# Changing a minibinder against a DUF3781 protein

How can a binder cover exposed hydrophobic side chains while also accommodating the charged ones beside them? That is the problem posed by a largely helical site on the DUF3781 domain-containing protein from Cytophagales, where leucines, methionines and a phenylalanine lie among arginines and acidic residues.

Target sequence: MKTIEIIQKEQIRDLKFCKKEVLSDEMAIRRRNFDLMRAQALGNLLKSKVNITFETADEKAYQVNTTVWAVGTEFICLKSDIHIPINSIREVD

The starting minibinder, 73 residues long: RLEERFESLTDEQLRQRPRKLEQLEELAPYGEEILAGSGEESAAFERSYNELKALVDELRRIFRRIMRRRRRN

Co-folded model of the target and the binder:
Amino acid sequence: MKTIEIIQKEQIRDLKFCKKEVLSDEMAIRRRNFDLMRAQALGNLLKSKVNITFETADEKAYQVNTTVWAVGTEFICLKSDIHIPINSIREVD
Amino acid sequence: RLEERFESLTDEQLRQRPRKLEQLEELAPYGEEILAGSGEESAAFERSYNELKALVDELRRIFRRIMRRRRRN
Repeated sequence: MKTIEIIQKEQIRDLKFCKKEVLSDEMAIRRRNFDLMRAQALGNLLKSKVNITFETADEKAYQVNTTVWAVGTEFICLKSDIHIPINSIREVD
Repeated sequence: RLEERFESLTDEQLRQRPRKLEQLEELAPYGEEILAGSGEESAAFERSYNELKALVDELRRIFRRIMRRRRRN
């Protein structure tokens, strides 16, 4: 199991991502999608933050506590034009 | 505490909030489908989903209460 490093969302710009889908279970992918849509709606309604755990190309895991601004088809958008590929996200809590 | 957040909004901002709450409500059939298709490993998701449903109900009641109060003025 990977050690998860807690970072600030501004540090995401320095990270490298790859095209690999990090979840192997289709139901886990559906749960992730639901949680992202929930996070976006709660962020818009209440400005609530969520914990996003994701992996980078070197297979390190990071966590950020932030508001989800938008959910696109391949990326989520955080404040300040910061993006995370959805296929790199392990958990949204 | 949630009611305090809504009390600070203008009538126009409050009028826009039902659409955002509706987005959360529209997730309900998808959440139920995920629960039905998930094994027992989805206990954390089920708790999170049930908490979301309860929050939506509370927010709806708060919004209605505030709008009623403002109409009296």

All structures and binding outcomes described here are computed predictions, not measurements. Each step changes the parent sequence, meaning the best binder design so far, and is compared with it.

## L to K at position 24, E to D at position 33

In the binder's second helix, L24 rests against target A41 and L42, while E33 forms a salt bridge with target R30. What happens with lysine and a shorter acid in their places?

Result: The predicted loss is large, and the parent sequence stays. The variant cannot be placed reliably on the target. A charge on a hydrophobic patch is a plausible cause, though the shorter acid may contribute.

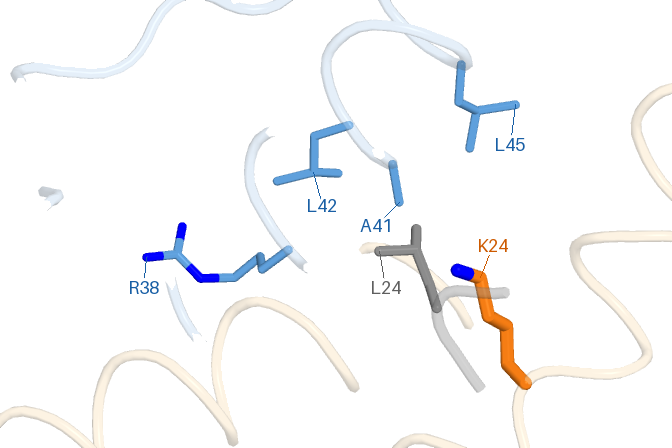
L to K at position 24, overlaid on the parent's pose, with the old side chain gray, the new one orange and target R38, A41, L42 and L45 blue. Throughout, dashed lines are the polar contacts of just the one model drawn; the discussion ignores those that don't recur across predictions.

## L to I at position 24, L to V at position 27

One turn beyond L24 and its contacts with target A41 and L42, binder L27 touches target F34, M37 and R38. Can isoleucine and valine stand in for these leucines?

Result: The pair is predicted to weaken binding greatly and is dropped. No dependable binding arrangement emerges. Both replacements branch close to the backbone and valine is shorter, so shape or reach may be at fault.

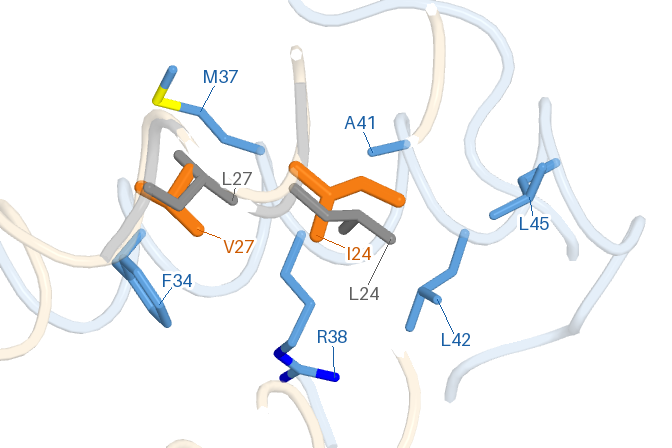
L to I at position 24 and L to V at position 27, overlaid on the parent's pose near target F34, M37, A41 and L42.

## L to H at position 52

L52, in the binder's third helix, lies against target R38 and L42. How does a polar ring fare here?

Result: The change is computed to be favorable and enters the parent sequence. H52 contacts target F34 and R38 and hydrogen-bonds to the latter. Binder F6 gains contact with target L45, although binder S38 loses its hydrogen bond to target R31. A flat ring may suit the space beside the arginine better than leucine does.

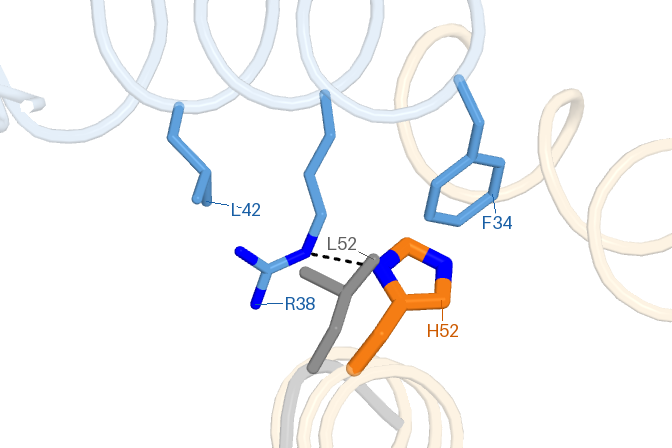
L to H at position 52, with target F34, R38 and L42.

## L to T at position 27, A to G at position 44, Y to R at position 49

Binder L27 meets target F34, M37 and R38. In the third helix, A44 grazes target R31 and Y49 leans on target F34. What follows from threonine, glycine and arginine at these positions?

Result: This is a far poorer predicted binder, with no reliable placement, and it is set aside. More polar side chains around target F34 may be responsible, but glycine could also loosen the helix.

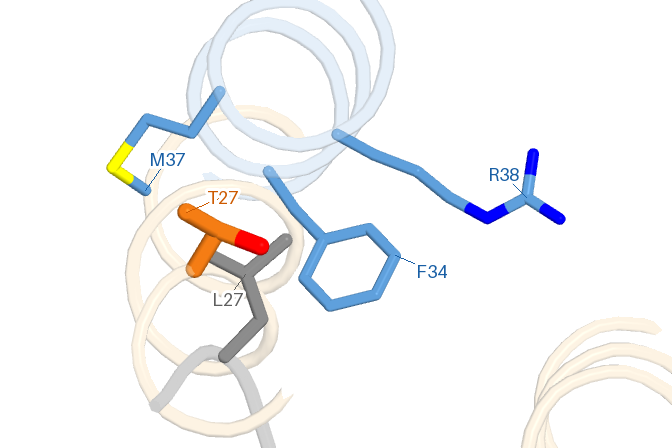
L to T at position 27, overlaid on the parent's pose beside target F34, M37 and R38.

## R to V at position 17, G to W at position 31

In the second helix, R17 lies along target L45, and G31 only brushes target F34. What if the first shrinks to valine and the second grows to tryptophan?

Result: Binding is expected to be much weaker, so neither change is kept. The complex is too uncertain to show why. Tryptophan may crowd target F34, or valine may lack arginine's reach.

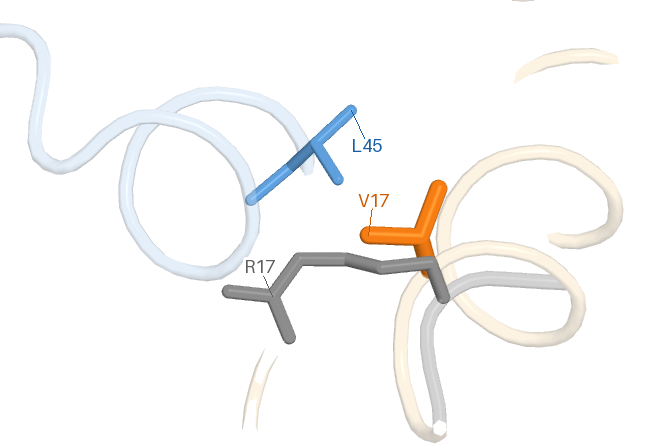
R to V at position 17, with target L45.

## S to D at position 42, Y to L at position 49

Binder loop residue S42 has marginal contact with target M27, while Y49 sits against target F34. What do aspartate and leucine do here?

Result: Predicted binding is essentially unchanged, and the parent sequence stays. D42 forms a salt bridge with target R31 and L49 still meets target F34, but binder I34 and E41 lose contact with target M27. These effects may cancel.

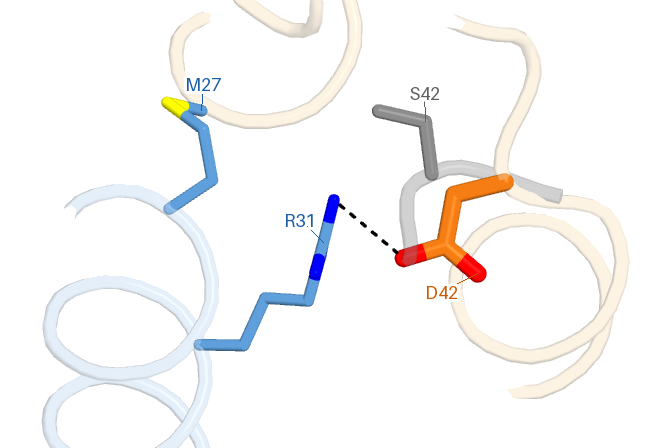
S to D at position 42, with target M27 and R31.

## G to D at position 31, E to V at position 41

Binder G31 skims target F34. Loop residue E41 touches target M27 and A28 and sits near the like charge of target D25. What comes of adding an acid at the first position and removing one at the second?

Result: The combination is computed to be strongly unfavorable and is discarded. Its position on the target is unresolved. An acid beside target F34 may cost more than is saved by relieving the repulsion.

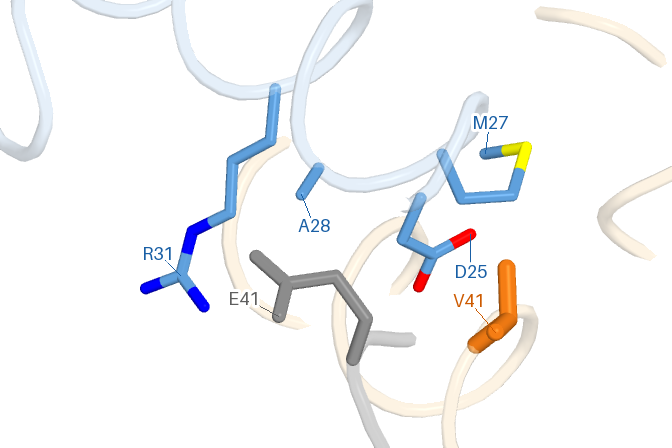
E to V at position 41, with target D25, M27, A28 and R31.

## F to W at position 6, F to T at position 63

F6 in the binder's first helix covers target L45 and L46, and F63 in the third also meets target L45. How do a larger ring and a small polar residue compare?

Result: There is a predicted loss, and both phenylalanines stay. W6 retains both leucine contacts, but T63 makes no consistent contact and binder L59 leaves target L45. Thinner coverage of that leucine is a likely reason.

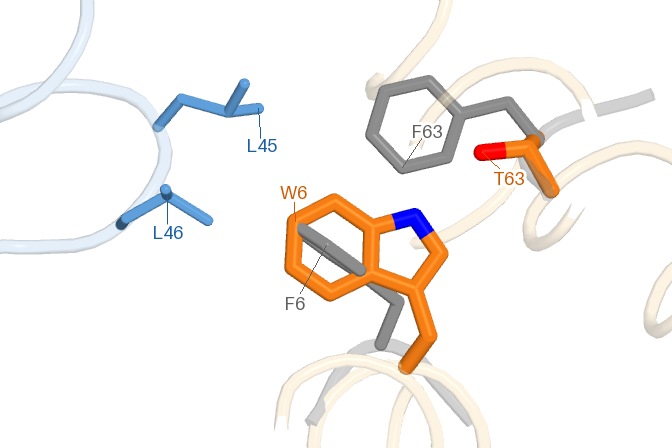
F to W at position 6 and F to T at position 63, with target L45 and L46.

## I to V at position 34, L to G at position 55, L to N at position 59

Binder I34, in the second helix, spans target M27, R30, R31 and F34. In the third, L55 lightly touches target R38 and L42, and L59 meets target L45. What happens when all three become less hydrophobic?

Result: The variant is expected to be a weaker binder and is not retained. V34 reaches only the two arginines, G55 has no stable contact, and N59 remains against target L45. Lost nonpolar surface and a more flexible helix could both contribute.

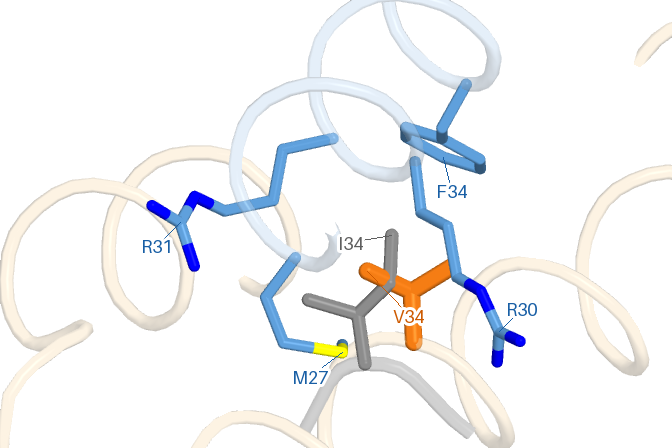
I to V at position 34, with target M27, R30, R31 and F34.

## R to F at position 17, Y to A at position 30, I to V at position 34

Along the second helix, R17 touches target L45, Y30 touches target M37, and I34 touches target M27, R30, R31 and F34. What is the effect of phenylalanine, alanine and valine here?

Result: Together they are predicted to weaken binding, leaving the parent sequence in place. F17 still meets target L45, but A30 only grazes target F34 and V34 no longer reaches it. The smaller residues may leave this face underfilled.

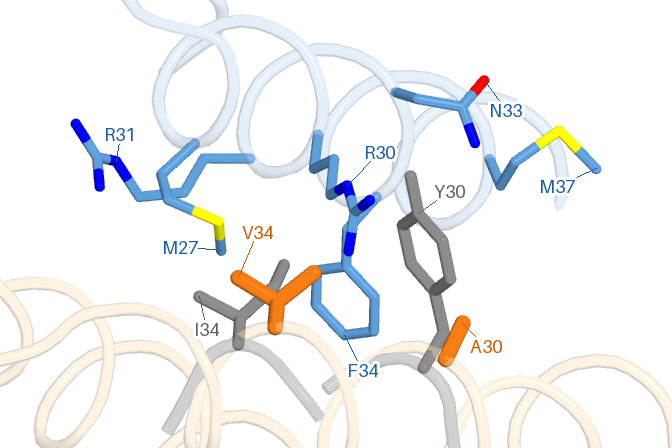
I to V at position 34 and Y to A at position 30, with target R30, R31, F34 and M37.

## A to G at position 44, S to R at position 48, H to F at position 52

In the third helix, A44 and S48 scarcely reach target R31. H52 rests on target F34 and R38, hydrogen-bonding to the latter. How do glycine, arginine and phenylalanine fare?

Result: This brings a predicted gain, and all three join the parent sequence. R48 forms salt bridges with target D35 and E91, touches target D93 and hydrogen-bonds to the backbone of target V92. F52 keeps both neighbors without the hydrogen bond, and G44 has no lasting contact. The charge pairing plausibly outweighs repulsion from nearby target R38, though no change is tested alone.

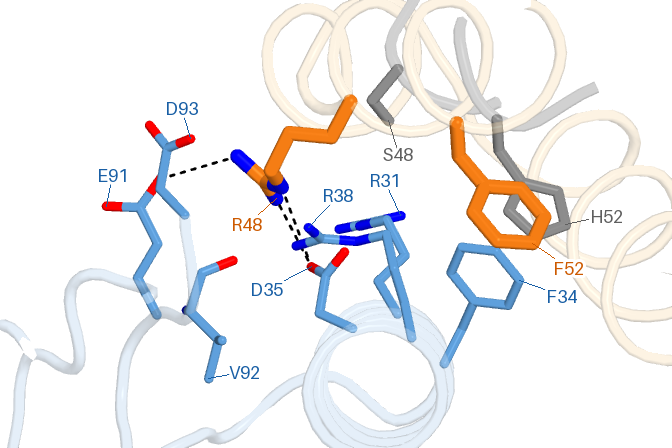
S to R at position 48 and H to F at position 52, with target F34, D35, R38, E91, V92 and D93.

## L to F at position 21

L21, in the second helix, has no regular partner on the target. Does phenylalanine make a difference?

Result: The change is computed to be neutral and is not kept. F21 just brushes target L45, probably too lightly to matter.

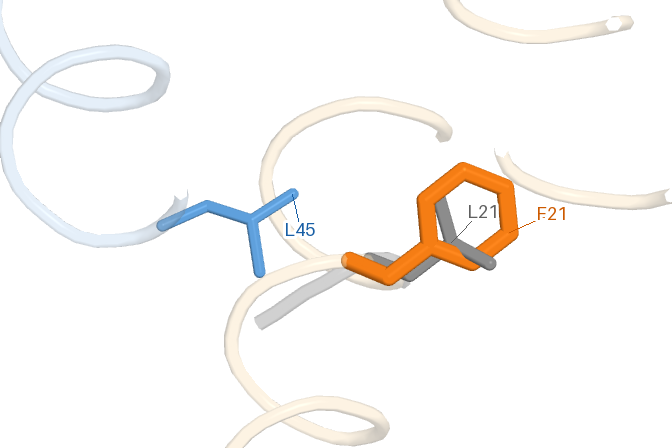
L to F at position 21, with target L45.

## L to I at position 24, Y to I at position 49

Binder L24 contacts target A41 and L42, and Y49 contacts target F34. What if both become isoleucine?

Result: Predicted binding holds about level, and the parent sequence stays. I24 keeps only target A41, while I49 keeps target F34. This tolerance suggests that valine at position 27 explains the earlier loss with I24, although the parent sequences differ.

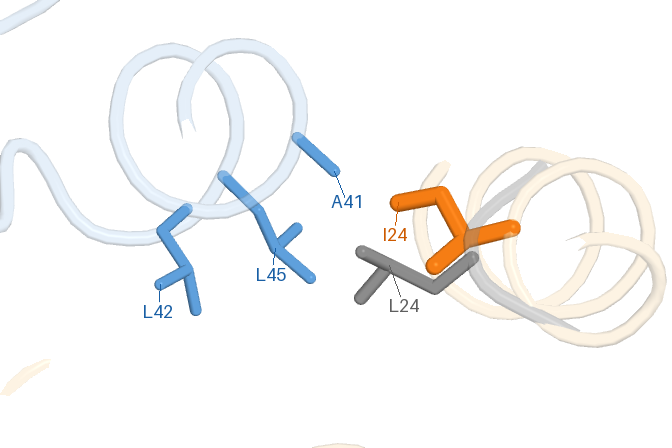
L to I at position 24, with target A41, L42 and L45.

## I to P at position 34

Binder I34 now lies against target R30 and R31. What does proline do at this point in the second helix?

Result: It is predicted to weaken binding sharply and is rejected. P34 makes no sustained contact, and the binder shifts, drawing its F6 and K20 off target L45. Proline lacks the backbone hydrogen needed for a helical hydrogen bond, so it probably distorts this segment.

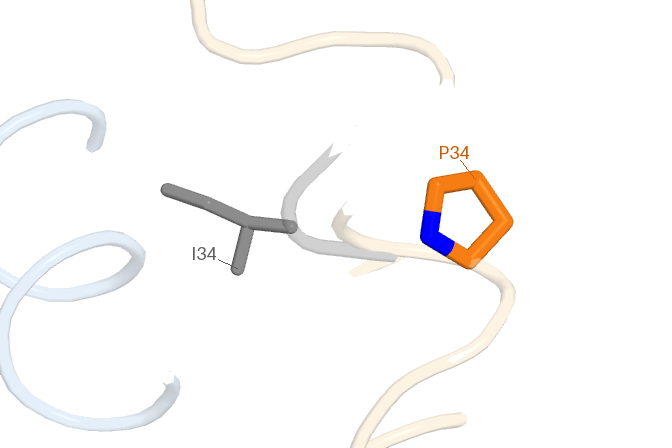
I to P at position 34, with the old binder overlaid on the new pose.

## L to M at position 24, Y to L at position 49

With L24 still on target A41 and L42, and Y49 on target F34, how do methionine and leucine compare?

Result: This is a better predicted binder and becomes the parent sequence. M24 contacts target A41 and L45, L49 stays on target F34, and binder L55 trades target L42 for L46. Methionine's flexible chain may fit the patch more comfortably, but its effect cannot be separated from that of L49.

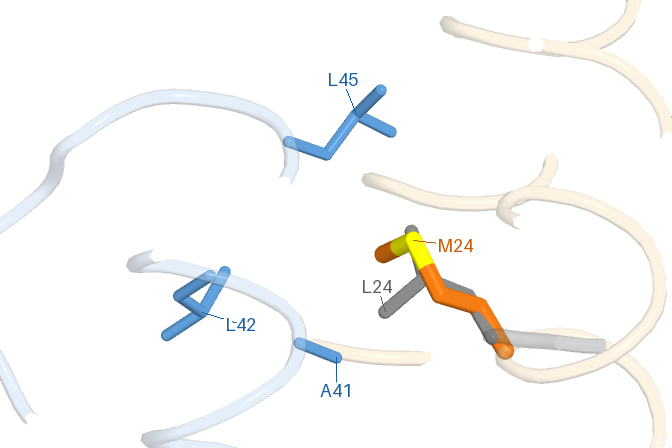
L to M at position 24, with target A41, L42 and L45.

## G to E at position 37

G37, at the end of the second helix, hardly contacts target M27. What does a glutamate bring?

Result: There is no clear predicted gain or loss, so glycine stays. E37 lies against target M27 and forms a salt bridge with target R30. The pairing may only repay the cost of displacing water from the charges.

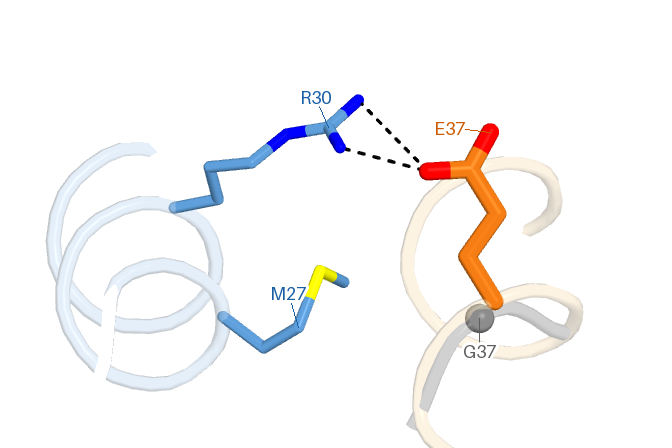
G to E at position 37, with target M27 and R30.

## F to V at position 45, R to Q at position 48

In the third helix, F45 contacts target R31, F34 and D35, while R48 pairs with target D35 and E91. Can valine and glutamine fill these roles?

Result: A large predicted loss rules the pair out. No trustworthy complex forms. Valine offers less surface and neutral glutamine cannot make salt bridges, so either change could be responsible.

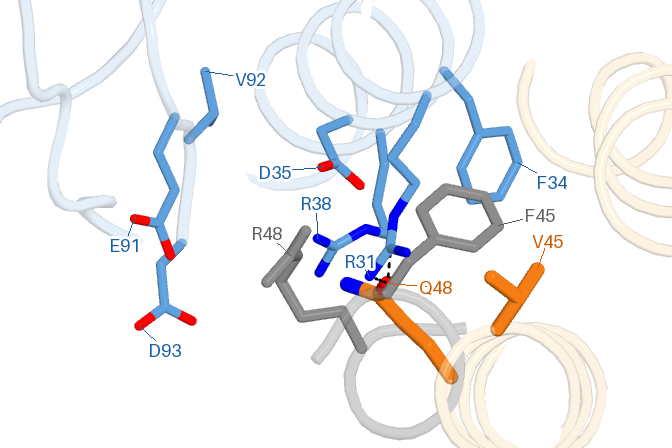
R to Q at position 48 and F to V at position 45, with target R31, F34, D35 and E91.

## E to K at position 33

In the current parent sequence, E33 of the second helix has no persistent target contact. Does reversing its charge matter?

Result: Binding is expected to stay about the same, and the change is not adopted. K33 also finds no partner, which probably explains the indifference.

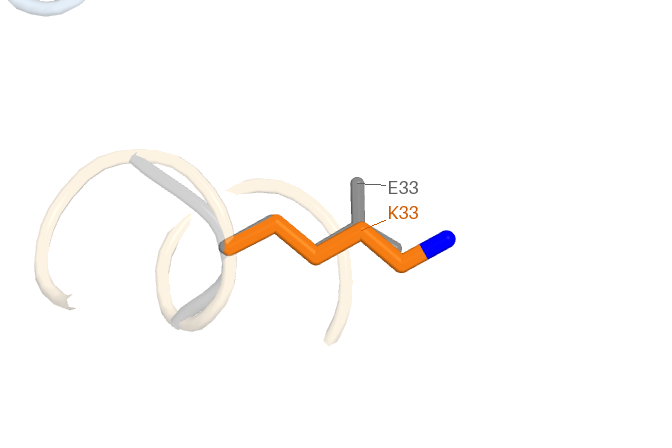
E to K at position 33 of the binder.

## What does this target want from a binder?

The best design overall is: RLEERFESLTDEQLRQRPRKLEQMEELAPYGEEILAGSGEESAGFERRLNEFKALVDELRRIFRRIMRRRRRN

It carries M24, G44, R48, L49 and F52 and is a far better predicted binder than the start, with a confidently modelled interface.

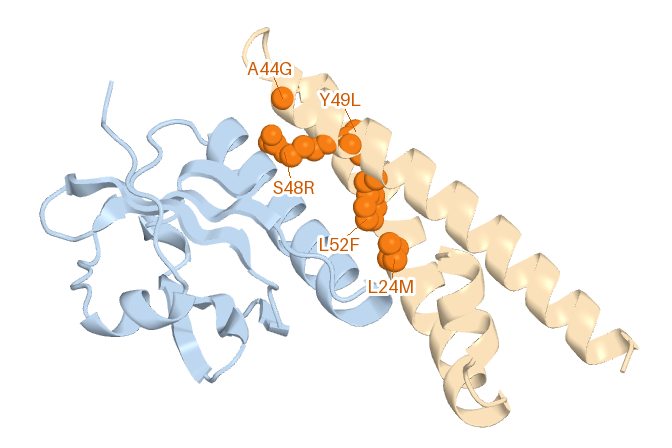
The final complex, with the target pale blue, the binder pale orange and side chains that differ from the start as orange spheres.

The predictions favor broad nonpolar coverage of the target's helical face. Binder F6, M24 and L55, with the long side chains of R17 and K20, cover the patch formed by target A41, L45 and L46. Binder L27 meets target M37, and I34 lies against target R30 and R31. Binder Y30, F45 and L49 surround target F34, and position 49 accepts aliphatic as well as aromatic side chains. At the charged edge, the favored combination is a ring at position 52 against target R38 and arginine at position 48 reaching target D35 and E91.

The predictions disfavor proline at position 34. They also disfavor combinations that shrink positions 27, 30, 34, 45 or 63, or put charge at positions 24, 31 or 49, although individual blame is uncertain there. Extra salt bridges to target R30 or R31 come with no clear predicted gain, so a new contact alone is not evidence of a better design.